# Fitting a Minibinder to a Helical Site on an Acetyltransferase

A surface that mixes hydrocarbon with charge poses two problems for a binder. Nonpolar side chains need a partner of complementary shape, while charged groups need compensation for any water they lose. This acetyltransferase presents both: helices bearing phenylalanine, leucine and isoleucine, with lysine, arginine and a polar loop alongside.

Target sequence: MILNLISCLVPLHSVRKFAFRLAGIKIGKNSFIHMGTRFFLPINITIGEGTIIGDHVFLDGRAPLKIGDHVDIASQVLIYNSEHNINSEGFNPTEEPVDIGDYVFIGPRAIILPGVRIGEGAVIGAGAVVTKDVAPFKIVGGVPAKVIGERKNKNPHYKLGRARLFQ

Starting binder, 71 residues: DNEDPPSPETIELALRFARRVGSQRLIETFRYSLEHGDIAPFRRALLEEGLFDNFMLAIATGDVEAYAARR

Backbone model:
């Protein structure tokens, strides 16, 4: 897909962002998508304001994908909202929306499975595989992810940094 | 809407592409999209004129002449 080629090869973020929007991704102001991030069916992807998507992330739009405001998604995170039903006669795909609340942090190389809702302010540890909803402000980690703590800052107001050229 | 405007470089490239193709519709829909913060008319025009992929390649490479000439 030409869009994914642009993501990998165009170092100027303003040009990448325009291409992503032209392909149908809703992207709020002051949000950045680093180089190498790939998309399926971008028309169904919504990204809020002030959100940073790391490099080489996978964003699945085969069902609605909503990413809120001031979300920080680190490098190489995989977000799926489609998988095959191994118990169906036709090996049919199932598609379930993913919803990521405001001020969520998702650590590098985490995997989010179809139908997961991640509440505001939640923290997903590096390398976690999230198979179930995560309540607001919980910290989860592991494979499968389990609650390992709770975030102390219940009123986040921070703004994330900006993408640099070649990022 | 709640979206940043395109950069001056992107605006220049898009208008140059539309002029090189010779499509008044692309010029008009791009200007409408800028004025109203709504990319959908420009996207639709590119698709209906069969120029979406050509335009995406032009912005990826910066080479309007290579991709606008085919129309």

Every structure and outcome here reflects a computer model's view of the interface, and none comes from experiment. Each step edits the best design so far, called the template, and is judged against it. Residues belong to the binder unless marked as the target's.

## 1. Phe55Asn

Phe55, in helix 4, rests against target Phe18 and Leu22. Introduced into the binder, Phe55Asn gives a predicted affinity that is severely compromised. No reliable pose emerges, probably because a small polar amide cannot replace a ring between two nonpolar side chains. The template stands.

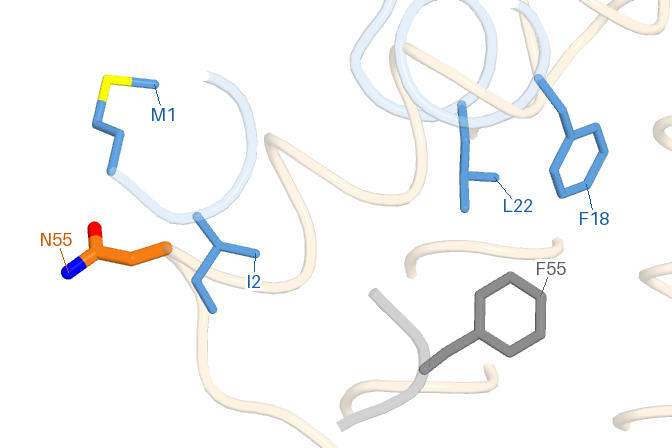
Phe55Asn laid onto the template's pose near target Met1, Ile2, Phe18 and Leu22, with the old side chain gray, the new one orange and target residues blue. Here and below, any dashes link polar atoms that lie close in one sampled model; the discussion ignores those that don't recur across predictions.

## 2. Asn2Glu

Asn2, in the N-terminal loop, touches target Lys29, and their backbones share a hydrogen bond. Asn2Glu is predicted to leave an about equally good binder. Both contacts persist, as suits a bond that needs no side-chain atoms. The edit is not adopted.

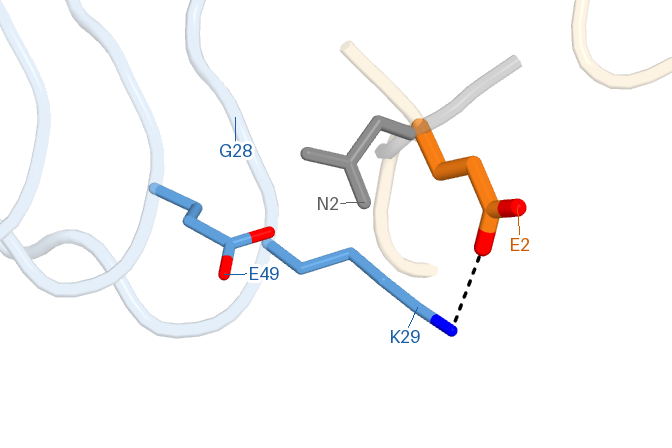
Asn2Glu beside target Gly28, Lys29 and Glu49.

## 3. Ile11Ala/Val21Thr/Met56Leu

Met56, in helix 4, meets target Ile6, Ala19 and Leu22; Ile11 and Val21, in helix 1, make no lasting target contact. The computed change in binding is a decrease, and the pose becomes uncertain. Branched leucine may fit less well, or helix 1 may lose internal packing. The template is unchanged.

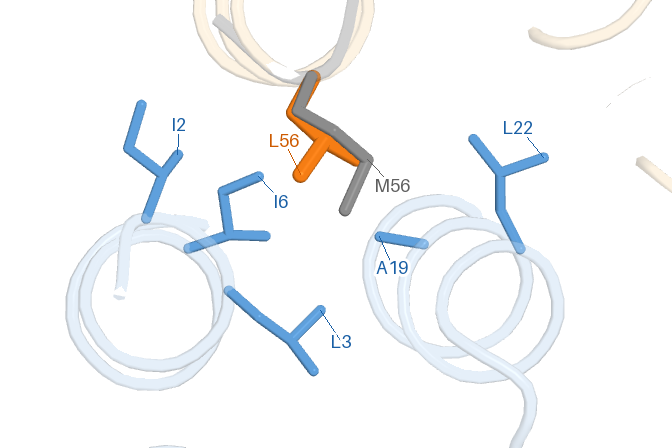
Met56Leu among target Ile2, Leu3, Ile6, Ala19 and Leu22.

## 4. Phe42Arg

Phe42, in helix 3, lies against target Leu22. With Phe42Arg applied, binding is expected to be greatly reduced. The binder finds no dependable placement, plausibly because a charge is costly to bury beside leucine. Phe42 stays.

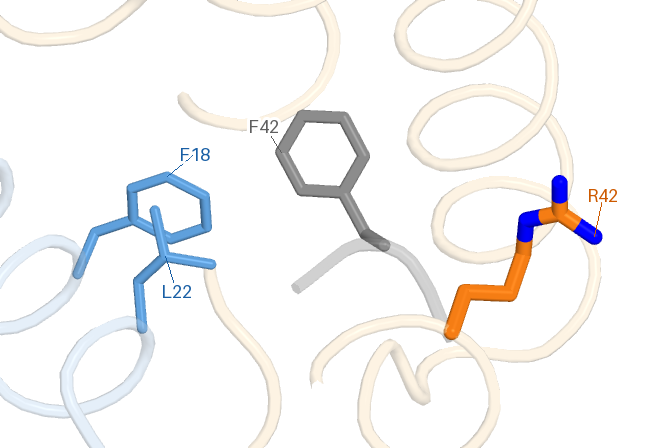
Phe42Arg overlaid on the template's pose, with target Phe18 and Leu22.

## 5. Phe52Leu/Phe55Met/Ile59Arg

Along helix 4, Phe52 touches target Leu22, Phe55 spans target Phe18 and Leu22, and Ile59 meets target Ala19. The three edits are predicted to weaken binding, and the pose is unresolved. Losing two rings or adding a charge could each be responsible. None is kept.

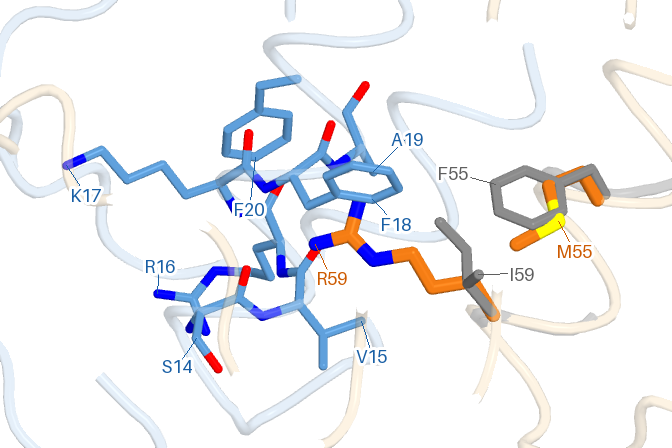
Ile59Arg and Phe55Met on the template's pose, beside target residues Ser14 through Phe20.

## 6. Phe42Lys

Here lysine replaces the helix 3 ring that contacts target Leu22. Phe42Lys gives a modelled affinity that is badly compromised, with no trustworthy pose. Together with the arginine result, this suggests that the position needs nonpolar bulk, whether for the interface or for the fold. The template stands.

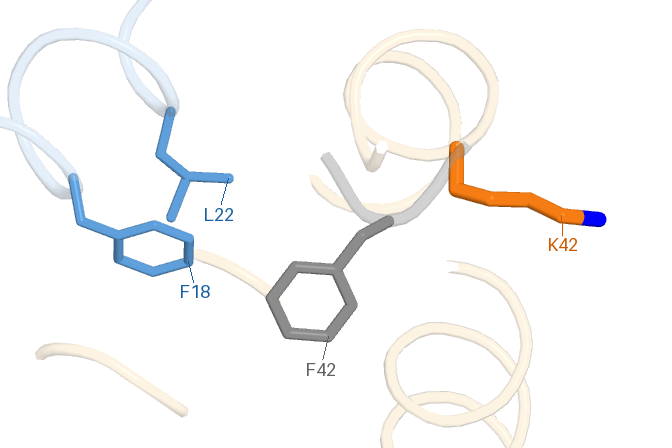
Phe42Lys superimposed on the template's pose, with target Phe18 and Leu22.

## 7. Phe30Lys/Ile39Phe

Phe30, in helix 2, touches target Phe18, while Ile39, in helix 3, touches target Phe18 and Leu22. The pair leaves a much weaker predicted binder with no settled pose, and is discarded. A lysine beside the target's ring is a plausible cause, although this step cannot separate the edits.

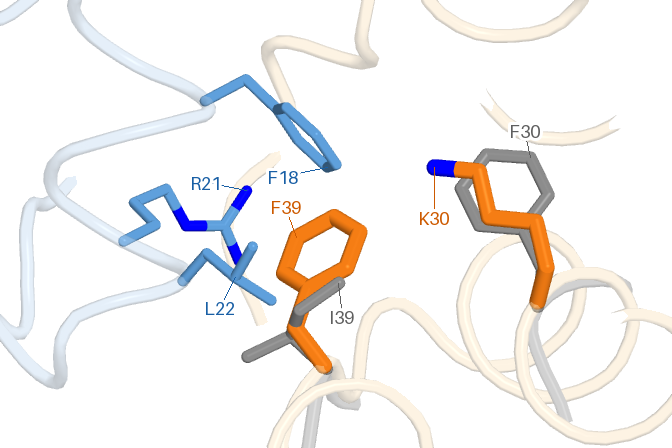
Ile39Phe and Phe30Lys near target Phe18, Arg21 and Leu22.

## 8. Asn2Tyr/Phe52Val/Ile59Trp

Asn2 pairs with target Lys29, Phe52 contacts target Leu22, and Ile59 contacts target Ala19. Computed binding shows a decrease, and no new contacts can be assigned with confidence. Valine may leave a gap, or tryptophan may crowd its neighbors. The template is retained.

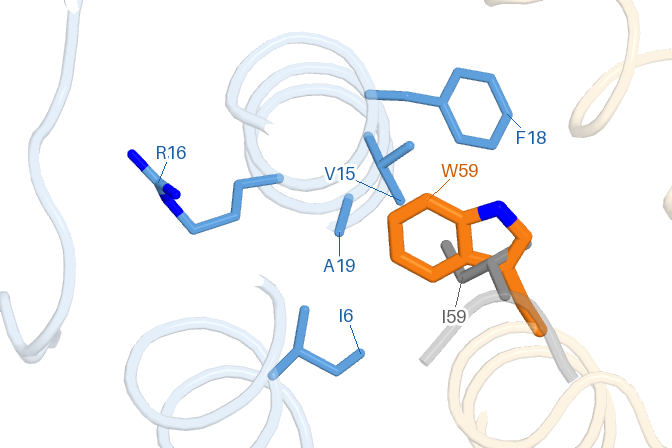
Ile59Trp with target Ile6, Val15, Arg16, Phe18 and Ala19.

## 9. Ile39Glu/Phe42Gln/Met56Arg

Ile39, Phe42 and Met56 all help surround target Leu22. With these edits applied, predicted binding is sharply reduced, and the binder has no reliable placement. Three polar side chains probably dismantle the leucine's nonpolar enclosure. All are dropped.

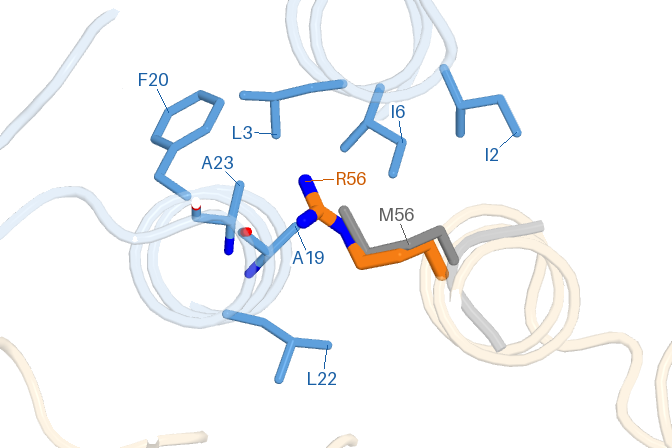
Met56Arg on the template's pose, with target residues including Ile2, Ile6, Ala19 and Leu22.

## 10. Thr10Ile

Thr10, in helix 1, sits against target Phe18. Thr10Ile is predicted to strengthen binding. Ile10 keeps that contact and also reaches target Val15. Isoleucine retains threonine's β-branching but trades the hydroxyl for more hydrocarbon, which likely suits both partners. This variant becomes the template.

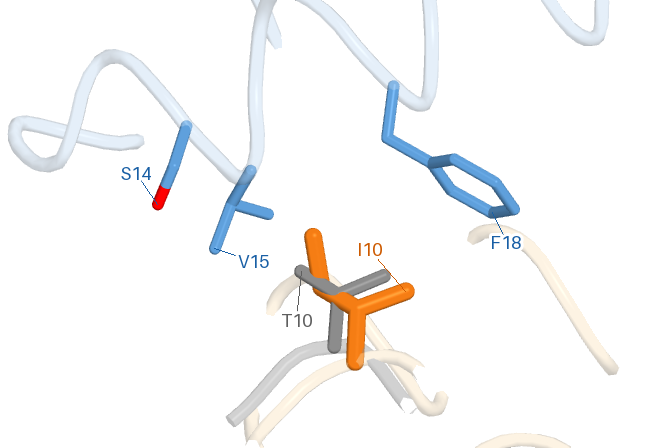
Thr10Ile beside target Ser14, Val15 and Phe18.

## 11. Glu3Met/Ser33Leu/Ile39Phe

Loop residue Glu3 forms a salt bridge with target Arg21, Ser33 in helix 2 has no regular target partner, and Ile39 touches target Phe18 and Leu22. Together, the edits give a predicted affinity that is improved, and all three enter the template.

Met3 loses the salt bridge but still lies against target Arg21. Leu33 reaches target Phe18, and Phe39 adds target Arg21 to that position's contacts. Elsewhere, Arg43 gains target Ala23 and Met56 gains target Ile2, while Ile59 leaves target Ala19. Broader nonpolar coverage seems to outweigh the lost ion pair. The tolerance for Phe39 here also casts suspicion on Phe30Lys in step 7.

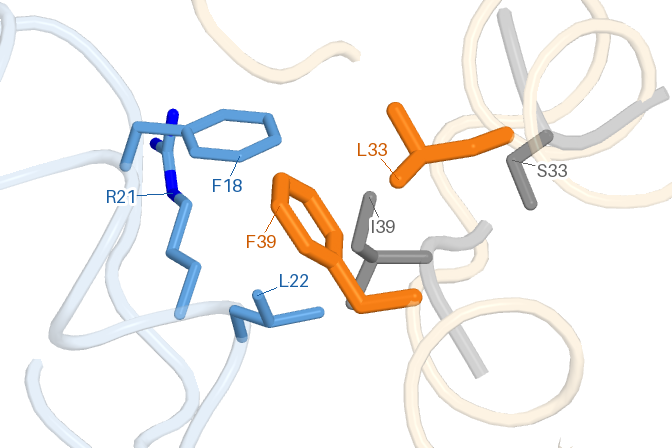
Ile39Phe and Ser33Leu around target Phe18, Arg21 and Leu22.

## 12. Ile11Val/Phe39Ile/Ala66Lys

Phe39 covers target Phe18, Arg21 and Leu22; Ile11 and loop residue Ala66 have no steady partner on the target. The edits leave a weaker predicted binder and are set aside. Ile39 keeps all three partners, but Phe52 loses target Ala23, Met56 target Ile2, and Ile59 target Phe18, suggesting that helix 4 shifts.

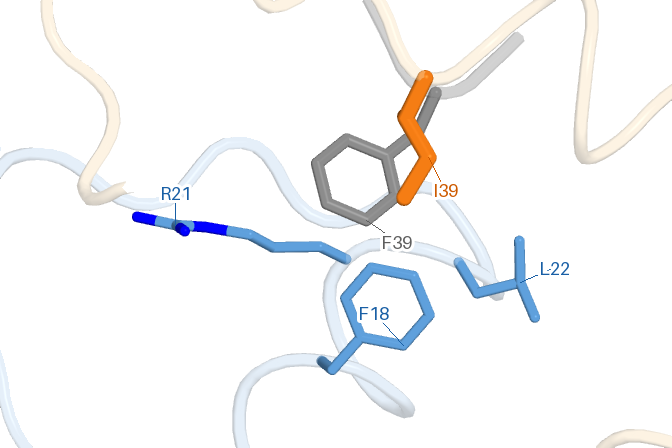
Phe39Ile with target Phe18, Arg21 and Leu22.

## 13. Asp4His/Phe52Trp/Asp53Phe

Loop residue Asp4 forms a salt bridge with target Lys17, hydrogen-bonds with target Arg21 and Asn30, and touches target Lys29. In helix 4, Phe52 meets target Leu22 and Ala23, and Asp53 meets target Ile2. The computed change in binding is a large decrease, so the template stands.

His4 retains only target Lys29. Trp52 and Phe53 keep their predecessors' partners, but Leu33 loses target Phe18, Met56 target Leu22, and Ile59 target Val15. The missing polar network is a likely cause, though the bulkier rings may contribute.

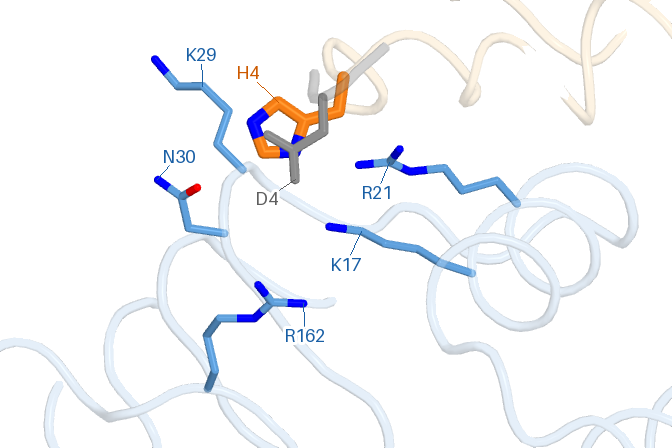
Asp4His among target Lys17, Arg21, Lys29, Asn30 and Arg162.

## 14. His36Asn/Phe39Ile

His36, in helix 2, makes no persistent target contact, while Phe39 spans target Phe18, Arg21 and Leu22. With both edits applied, modelled binding is reduced. Ile39 reaches the same residues, but Arg43 loses target Ala23 and Ile59 loses target Phe18. The smaller side chain may seat the binder less snugly. Neither edit is kept.

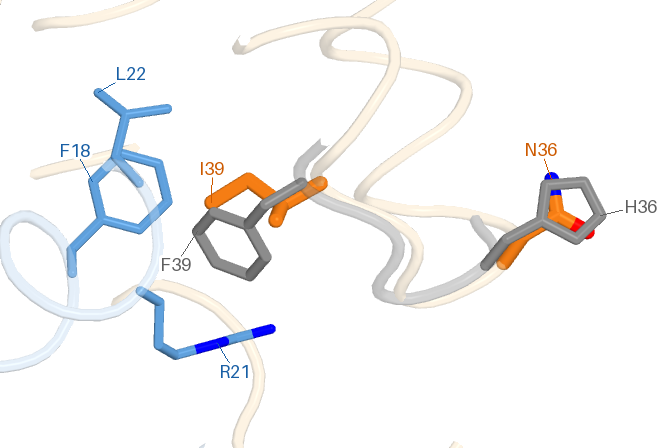
Phe39Ile and His36Asn with target Phe18, Arg21 and Leu22.

## 15. Leu33Phe

Leu33 rests on target Phe18. Leu33Phe is predicted to weaken binding greatly. The new ring only grazes target Phe18, and Ile59 loses target Val15. Aromatic rings often pair well, but this space apparently fits leucine better than a larger, flat group. Leu33 stays.

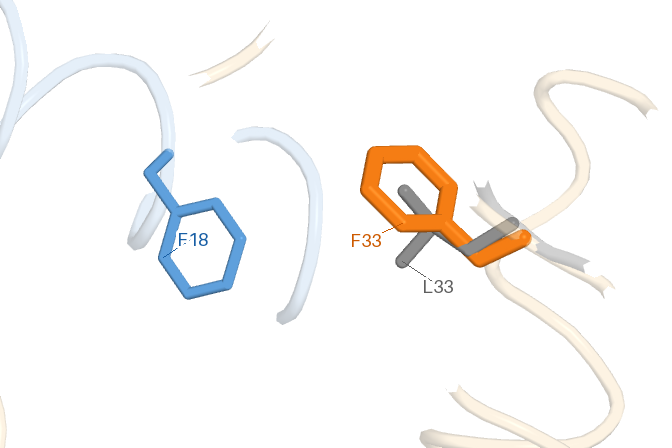
Leu33Phe beside target Phe18.

## 16. Asp1Ser/Leu47Ile

Neither Asp1, at the N-terminus, nor Leu47, in helix 3, steadily touches the target. The pair gives a computed affinity that is improved, and joins the template. The new residues also lack steady contacts, yet Asp4 gains a salt bridge with target Arg21 and Ile59 regains target Ala19. The effect seems indirect, and the contacts do not reveal which edit produces it.

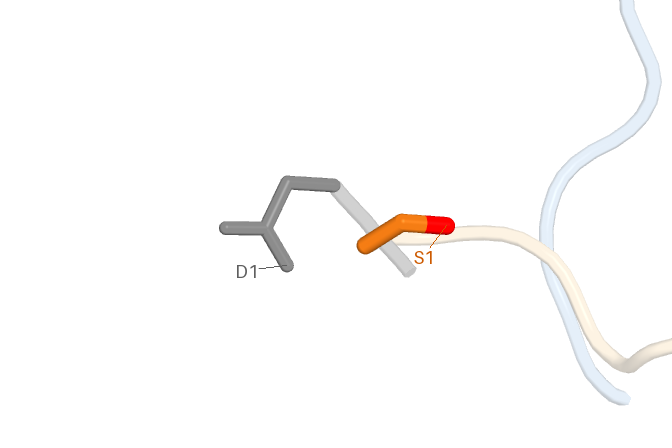
Asp1Ser, with no target residue near enough to be drawn.

## 17. Leu46Tyr/Phe55Glu

Leu46, in helix 3, touches target Leu22, and Phe55 touches target Phe18 and Leu22. These edits leave a far weaker predicted binder with no credible pose, and are dropped. As in step 1, polarity at position 55 probably disrupts nonpolar packing; the tyrosine's share is unknown.

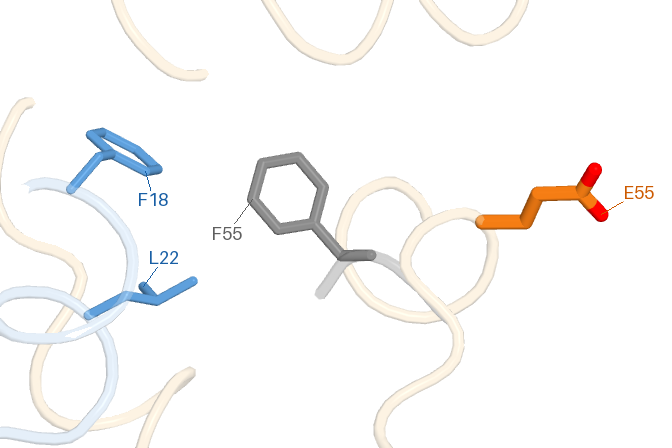
Phe55Glu laid onto the template's pose, with target Phe18 and Leu22.

## 18. Phe39Ile/Asp53Glu

Phe39 lies across target Phe18, Arg21 and Leu22, and Asp53 against target Ile2. The predicted change in binding is a decrease, and the template stands. Ile39 holds the same partners, but Glu53 scarcely reaches target Ile2. Asp4 loses its salt bridge to target Arg21, and Ile59 loses target Phe18. That last loss accompanies every Phe39Ile variant, suggesting that the ring supports neighboring contacts, although the edit is never tested alone.

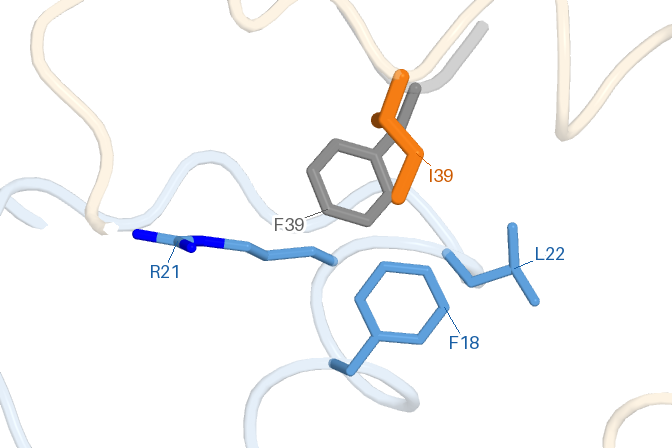
Phe39Ile facing target Phe18, Arg21 and Leu22.

## 19. Asp4Gly/Met56Val/Ile59Val

Asp4 forms salt bridges with target Lys17 and Arg21. Met56 contacts target Ile2, Ile6, Ala19 and Leu22, while Ile59 contacts target Val15, Phe18 and Ala19. With all three shortened, binding is expected to be greatly reduced, and no firm pose remains. Losses of charge and of nonpolar reach may both contribute. The edits are not kept.

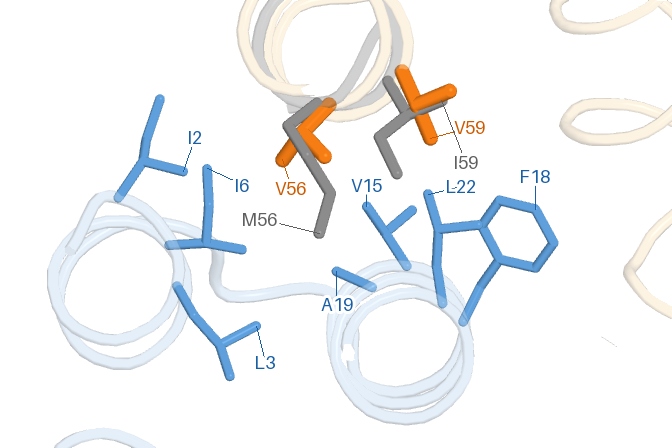
Met56Val and Ile59Val with target Ile2, Leu3, Ile6, Val15, Phe18, Ala19 and Leu22.

## What the target asks of a binder

The best design is the template from step 16, carrying Asp1Ser/Glu3Met/Thr10Ile/Ser33Leu/Ile39Phe/Leu47Ile. Its interface is confidently modelled, and it is predicted to bind far better than the starting binder.

Final sequence: SNMDPPSPEIIELALRFARRVGSQRLIETFRYLLEHGDFAPFRRALIEEGLFDNFMLAIATGDVEAYAARR

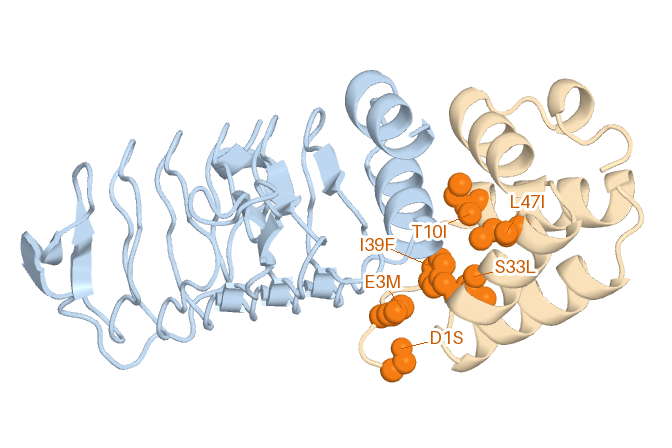
The final complex, with the target pale blue, the binder pale orange and side chains that differ from the start as orange spheres.

The predictions favor a close-fitting nonpolar enclosure around target Phe18 and Leu22. Phenylalanines at binder positions 30, 39, 42, 52 and 55 supply much of it, joined by aliphatic Ile10, Leu33 and Leu46. Met56 and Ile59 extend the coverage toward target Ile2, Ile6, Val15 and Ala19. Single edits support the choices at positions 10, 33, 42 and 55; the others rest on contacts and combined edits.

At the polar edge, the predictions favor aspartate at position 4, facing target Lys17 and Arg21, whereas position 2 bonds through its backbone and accepts asparagine or glutamate. They disfavor polar or charged groups within the enclosure, especially at positions 42 and 55, and phenylalanine at position 33. More tentatively, they argue against shrinking the side chains at positions 39, 56 and 59.